Interviewer: The target is an HTH dtxR-type domain-containing protein from Haloferacaceae: MGQLPRYLVAICELERCHGSPVPTGSVATELGRSPSTTTEMIQRLEDEGLVVYERYAGVSLTPEGERKAAELTHTFETLCTFCRDILQLEDYEAEAMRLTGSVSPVVADRLEATLLE

The starting nanobody is: QLQLVESGGGLVQAGGSLRLSCTASGSVSGMGWFRQGPGKEREFVAYIGAILGSKYYADSVKGRFTISRDNAKNTLYLQMNSLKSEDTAVYYCAAERPYSTVLSVWGKGTRVTVSS

Designer: Every structure and outcome here is a computed prediction, with nothing measured in a lab.

Interviewer: The first step makes the binder mutations Y47F/G49H/Y56G. Good or bad for binding?

Designer: Bad: predicted binding drops sharply, with no reliable pose. Gly56 cannot replace the tyrosine's hydrogen bonds to target Glu13 and Glu30, a plausible cause, though the other mutations may contribute. The starting design remains the baseline.

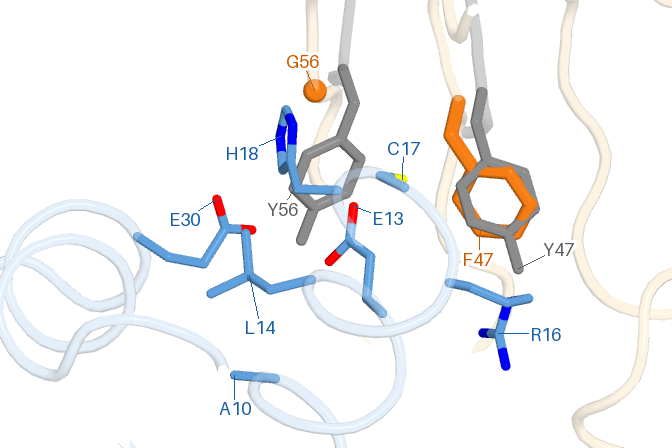
Y56G and Y47F near target Glu13, Cys17 and Glu30, with old side chains gray, new ones orange and target residues blue. Throughout, dashed lines are the polar contacts of just the one model drawn; the text follows the consensus of the predictions, so the two can differ.

Interviewer: Is binding better after V28H/S29Y/Y47K, or not?

Designer: It is predicted to be about the same, so the baseline stays. Binder Tyr29 hydrogen-bonds to target His74 instead of Glu77, while Lys47 gives up packing against target Glu13 and Arg16. Gains and losses may cancel.

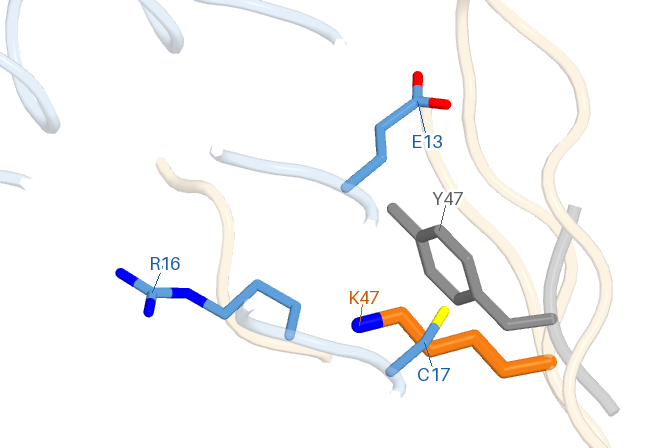
Y47K beside target Glu13, Arg16 and Cys17.

Interviewer: Does A50V/I51F/T101S weaken or strengthen the grip?

Designer: It strengthens the modelled grip and becomes the baseline. Binder Phe51 keeps isoleucine's contacts and adds target Thr73, Met97 and Thr100, while Val50 reaches target Phe76. Binder Ser101 retains only the backbone hydrogen bond to target Arg16. Fuller hydrophobic packing probably helps, but no mutation is isolated.

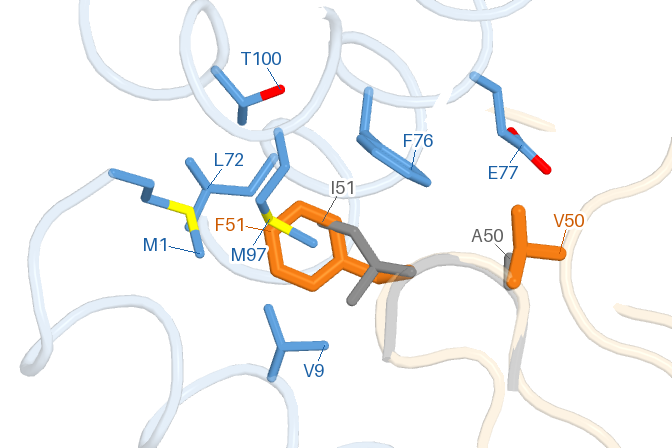
I51F and A50V among target Val9, Phe76 and Met97.

Interviewer: Is F51Y/S101D likely to hurt the interaction?

Designer: Yes, badly: no dependable complex is predicted. Tyrosine may push a hydroxyl into a largely nonpolar patch, and aspartate may be repelled by target Glu66.

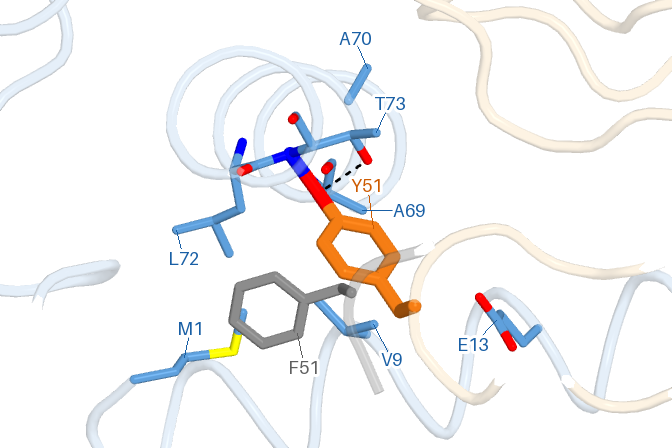
F51Y near target Met1, Val9 and Leu72.

Interviewer: L52Y/S54R/S101D: good idea or bad?

Designer: Bad; expected binding falls steeply and the pose is uncertain. In the baseline, binder Leu52 touches target Ala10 and Ser54 hydrogen-bonds to target Glu30. Bulkier replacements may not fit, and aspartate is again a suspect.

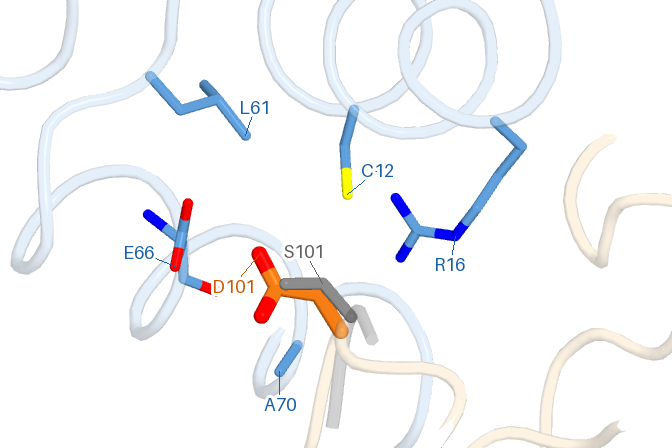
S101D near target Arg16, Glu66 and Ala70.

Interviewer: Does binding improve with L52I/S100R?

Designer: No, the prediction is far worse, without a settled pose. Binder Ser100 only grazes target Ala70, so the old contacts explain little. Arginine's bulk or isoleucine's branching could be responsible.

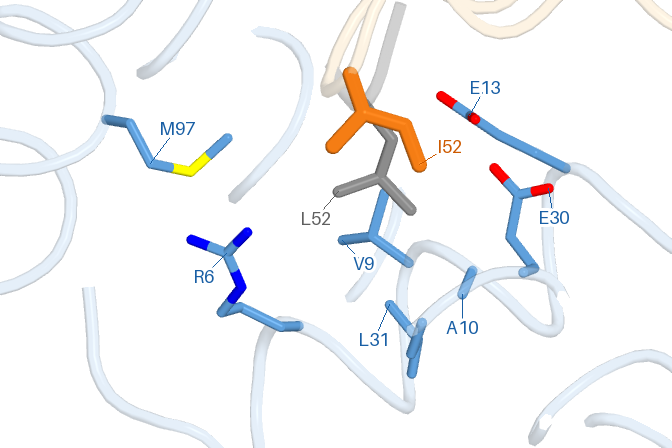
L52I near target Val9, Ala10 and Glu13.

Interviewer: Does V50L/L52G/Y99G loosen or tighten the hold?

Designer: It loosens the predicted hold greatly, leaving no trustworthy pose. The glycines remove binder Leu52's packing and Tyr99's hydrogen bonds to target His74 and Asp109, either of which could matter.

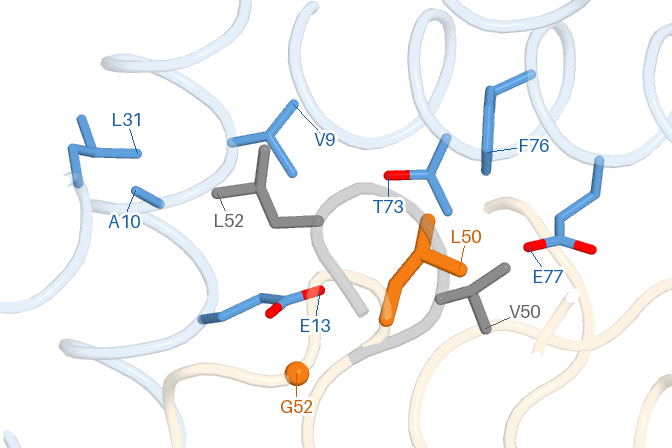
V50L and L52G near target Ala10, Phe76 and Glu77.

Interviewer: Would S29R/Y47N/F51Y harm the interaction?

Designer: Yes, severely, and the prediction cannot place the binder reliably. Its Ser29 bond to target Glu77 and Tyr47 packing against target Glu13 and Arg16 are both at stake, so Tyr51 cannot be blamed alone.

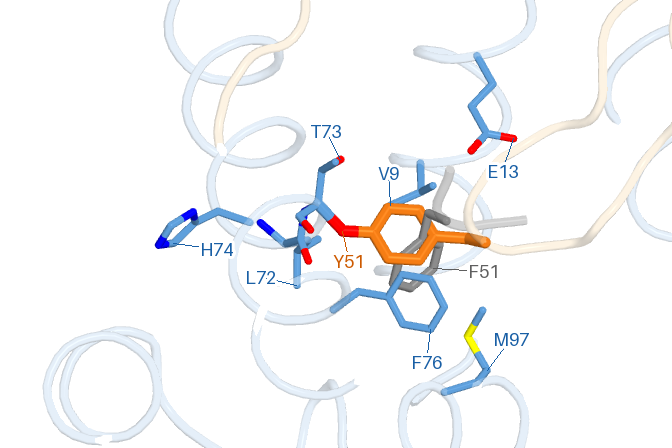
F51Y near target Val9, Phe76 and Met97.

Interviewer: Is Y47N/F51W/L52N good or bad for binding?

Designer: Bad; computed binding is far weaker, with no clear pose. Tryptophan may overfill the site of binder Phe51, while the asparagines offer less nonpolar surface than the residues they replace.

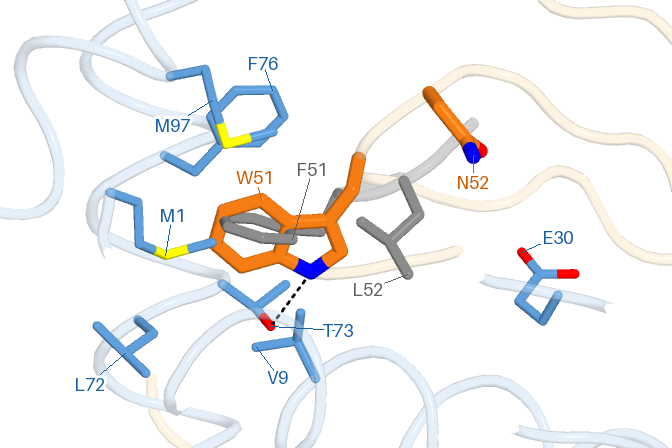
F51W and L52N near target Val9, Phe76 and Met97.

Interviewer: Is binding better after V28T/S29R/L52Y?

Designer: No, it is predicted to be much worse, with the placement unresolved. Binder Arg29 and Tyr52 each recur from earlier losses, hinting at poor fits near target Glu77 and Ala10, though neither appears alone.

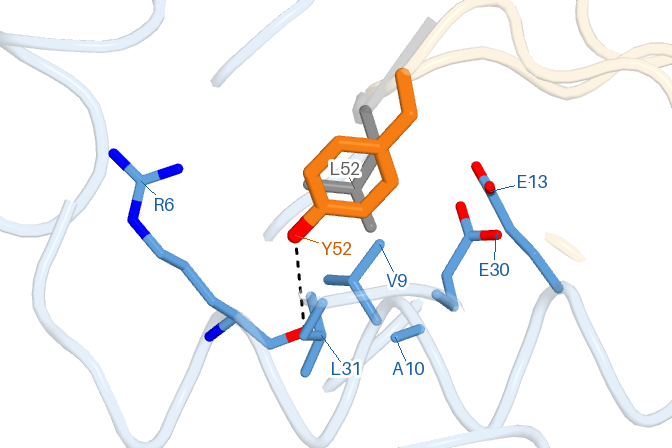
L52Y near target Val9, Ala10 and Leu31.

Interviewer: Does S29G/Y99F weaken or strengthen the grip?

Designer: It greatly weakens the modelled grip, and no convincing pose emerges. Both mutations remove hydroxyls, suggesting that some of the hydrogen bonds to target Glu77, His74 and Asp109 matter.

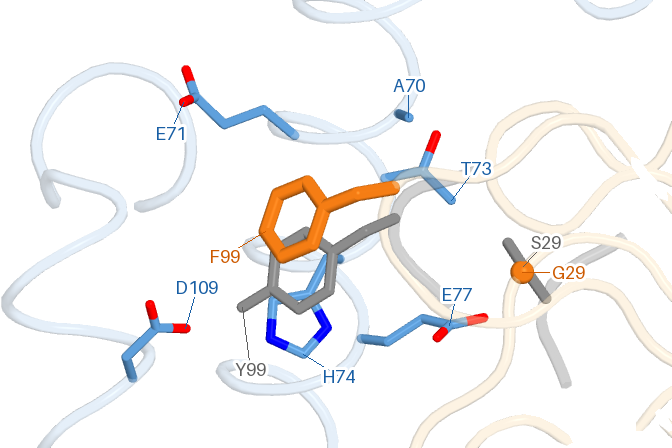
Y99F and S29G near target His74, Glu77 and Asp109.

Interviewer: Is F51M/S101N likely to hurt?

Designer: No, predicted binding holds about steady, and the baseline stays. Binder Met51 covers much of phenylalanine's patch, and Asn101 keeps the backbone bond to target Arg16. A flexible hydrophobic side chain seems an adequate substitute for the ring.

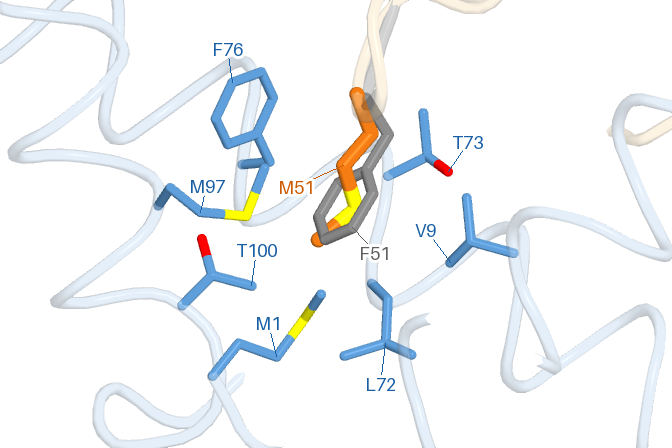
F51M among target Val9, Phe76 and Met97.

Interviewer: V28I/S101L: good step or bad?

Designer: Bad; expected binding drops. Binder Ile28 still only brushes target Glu77. Leu101 adds packing against target Cys12, Glu66 and Ala70, but binder Leu103 loses target Arg16, so the extra bulk may disturb the loop.

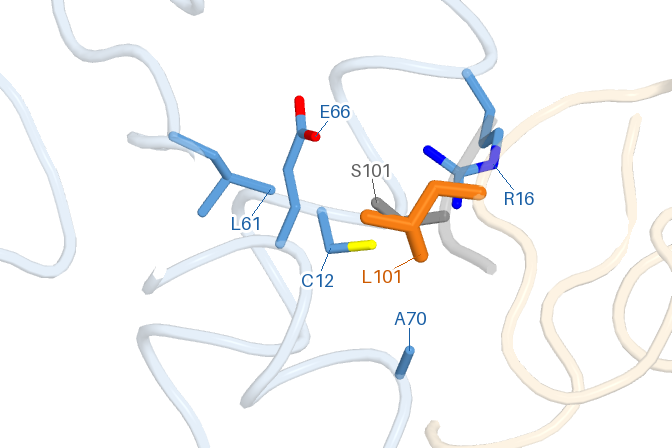
S101L beside target Cys12, Arg16 and Glu66.

Interviewer: Is binding better after E96A, or not?

Designer: Better, by prediction, and it becomes the baseline. Surprisingly, it removes a salt bridge to target Arg16. Binder Phe44 and Tyr47 gain packing against target His18 and Cys17, and Val50 gains a backbone bond to target Glu13, though binder Ser29 and Phe51 lose contacts. The smaller residue may let the interface settle differently.

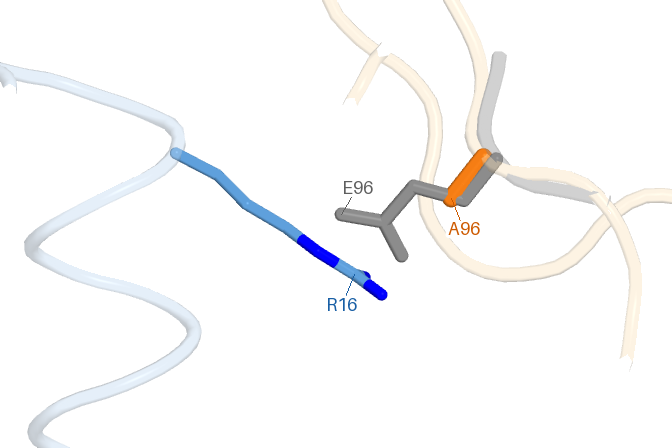
E96A beside target Arg16.

Interviewer: Does Y56N weaken or strengthen the hold?

Designer: It weakens the predicted hold drastically. Binder Tyr56 hydrogen-bonds to target Glu13 and Glu30 and lies against Leu14 and Cys17; asparagine keeps only the Cys17 contact. This mutation comes alone, so the evidence for tyrosine is direct, probably reflecting its reach and ring.

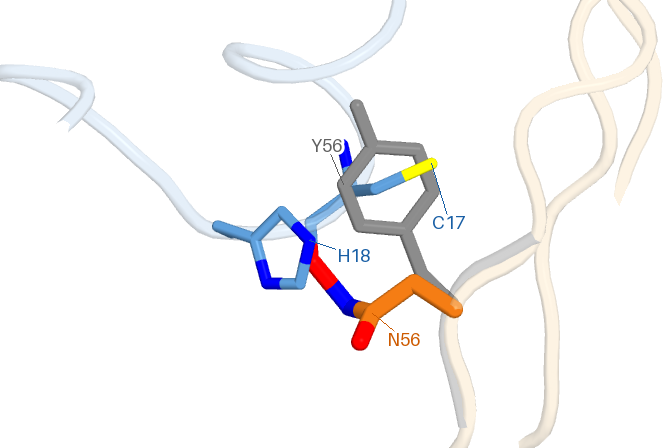
Y56N near target Cys17 and His18, with the old binder overlaid on the new pose.

Interviewer: Would V50L/Y99G/S101P hurt the interaction?

Designer: Yes, computed binding declines. Binder Gly99 loses the hydrogen bonds to target His74 and Asp109, and Leu50 loses target Glu77. Binder Pro101 preserves serine's contacts, so the missing tyrosine seems the likelier cause.

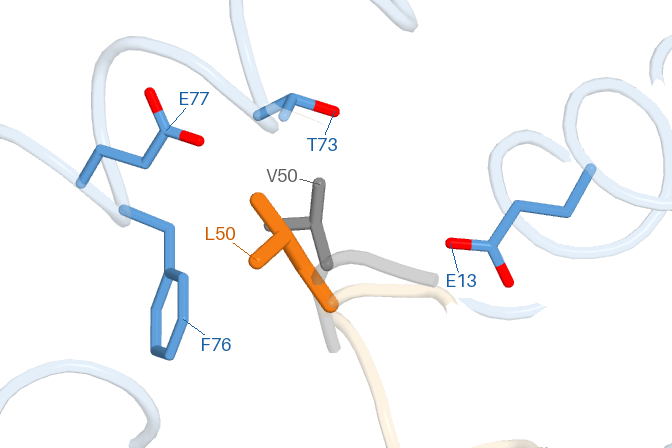
V50L near target Thr73, Phe76 and Glu77.

Interviewer: S54K/V102Y: good idea or bad?

Designer: Good; predicted affinity rises, and both join the baseline. Binder Lys54 trades serine's bond to target Glu13 for a salt bridge with Glu30, while Tyr102 hydrogen-bonds to target Glu66. Both suit these acidic partners, so either could account for the gain.

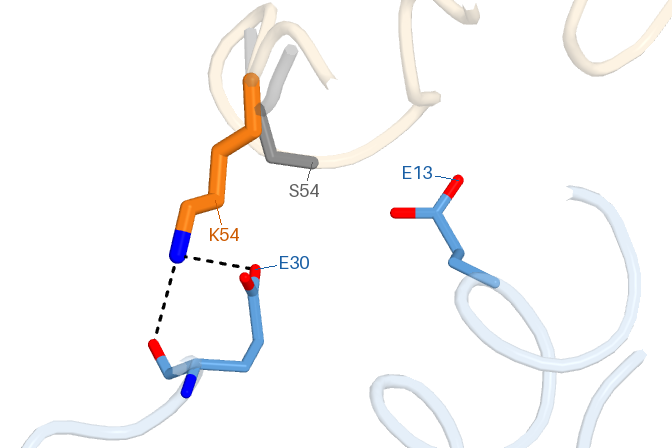
S54K beside target Glu13 and Glu30.

Interviewer: Is binding better after S100T/S104D?

Designer: Yes, it is predicted to be better, and both are kept. The contacts don't explain why: binder Thr100 makes the same backbone bond to target Arg16, and Asp104 has no stable target contact.

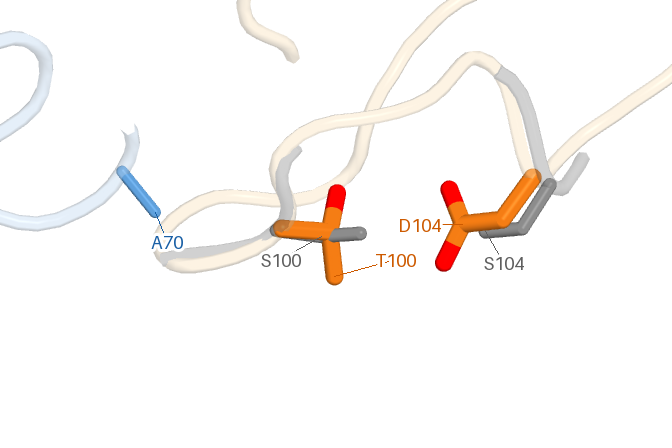
S100T and S104D with target Ala70.

Interviewer: Which design is best overall?

Designer: The one carrying A50V/I51F/S54K/E96A/S100T/T101S/V102Y/S104D, predicted to bind far better than the start: QLQLVESGGGLVQAGGSLRLSCTASGSVSGMGWFRQGPGKEREFVAYIGVFLGKKYYADSVKGRFTISRDNAKNTLYLQMNSLKSEDTAVYYCAAARPYTSYLDVWGKGTRVTVSS

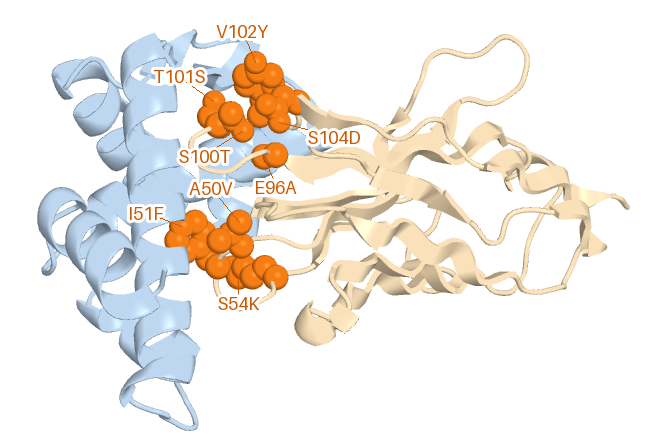
The final complex, target pale blue and binder pale orange, with side chains changed from the start as orange spheres.

Interviewer: What does this target want from a binder?

Designer: The predictions favor a hydrophobic core of binder Val50, Phe51 and Leu52 against target Met1, Val9, Phe76 and Met97, with methionine apparently tolerated at 51. Around it they favor tyrosines that both pack and hydrogen-bond: Tyr47 at target Glu13 and Arg16, Tyr99 at target His74 and Asp109, and, most clearly, Tyr56 at target Glu30.

They also favor binder Ser29 facing target Glu77, Lys54 facing target Glu30, and alanine over glutamate at binder position 96. Binder residues 100 and 101 hold target Arg16 through backbone bonds, and modest, uncharged polar side chains seem to suit them.

The predictions argue against stripping those tyrosines. Less certainly, since the mutations come in groups, they disfavor replacing binder Leu52, or placing tyrosine or tryptophan at 51, arginine at 29 or 100, and aspartate or leucine at 101.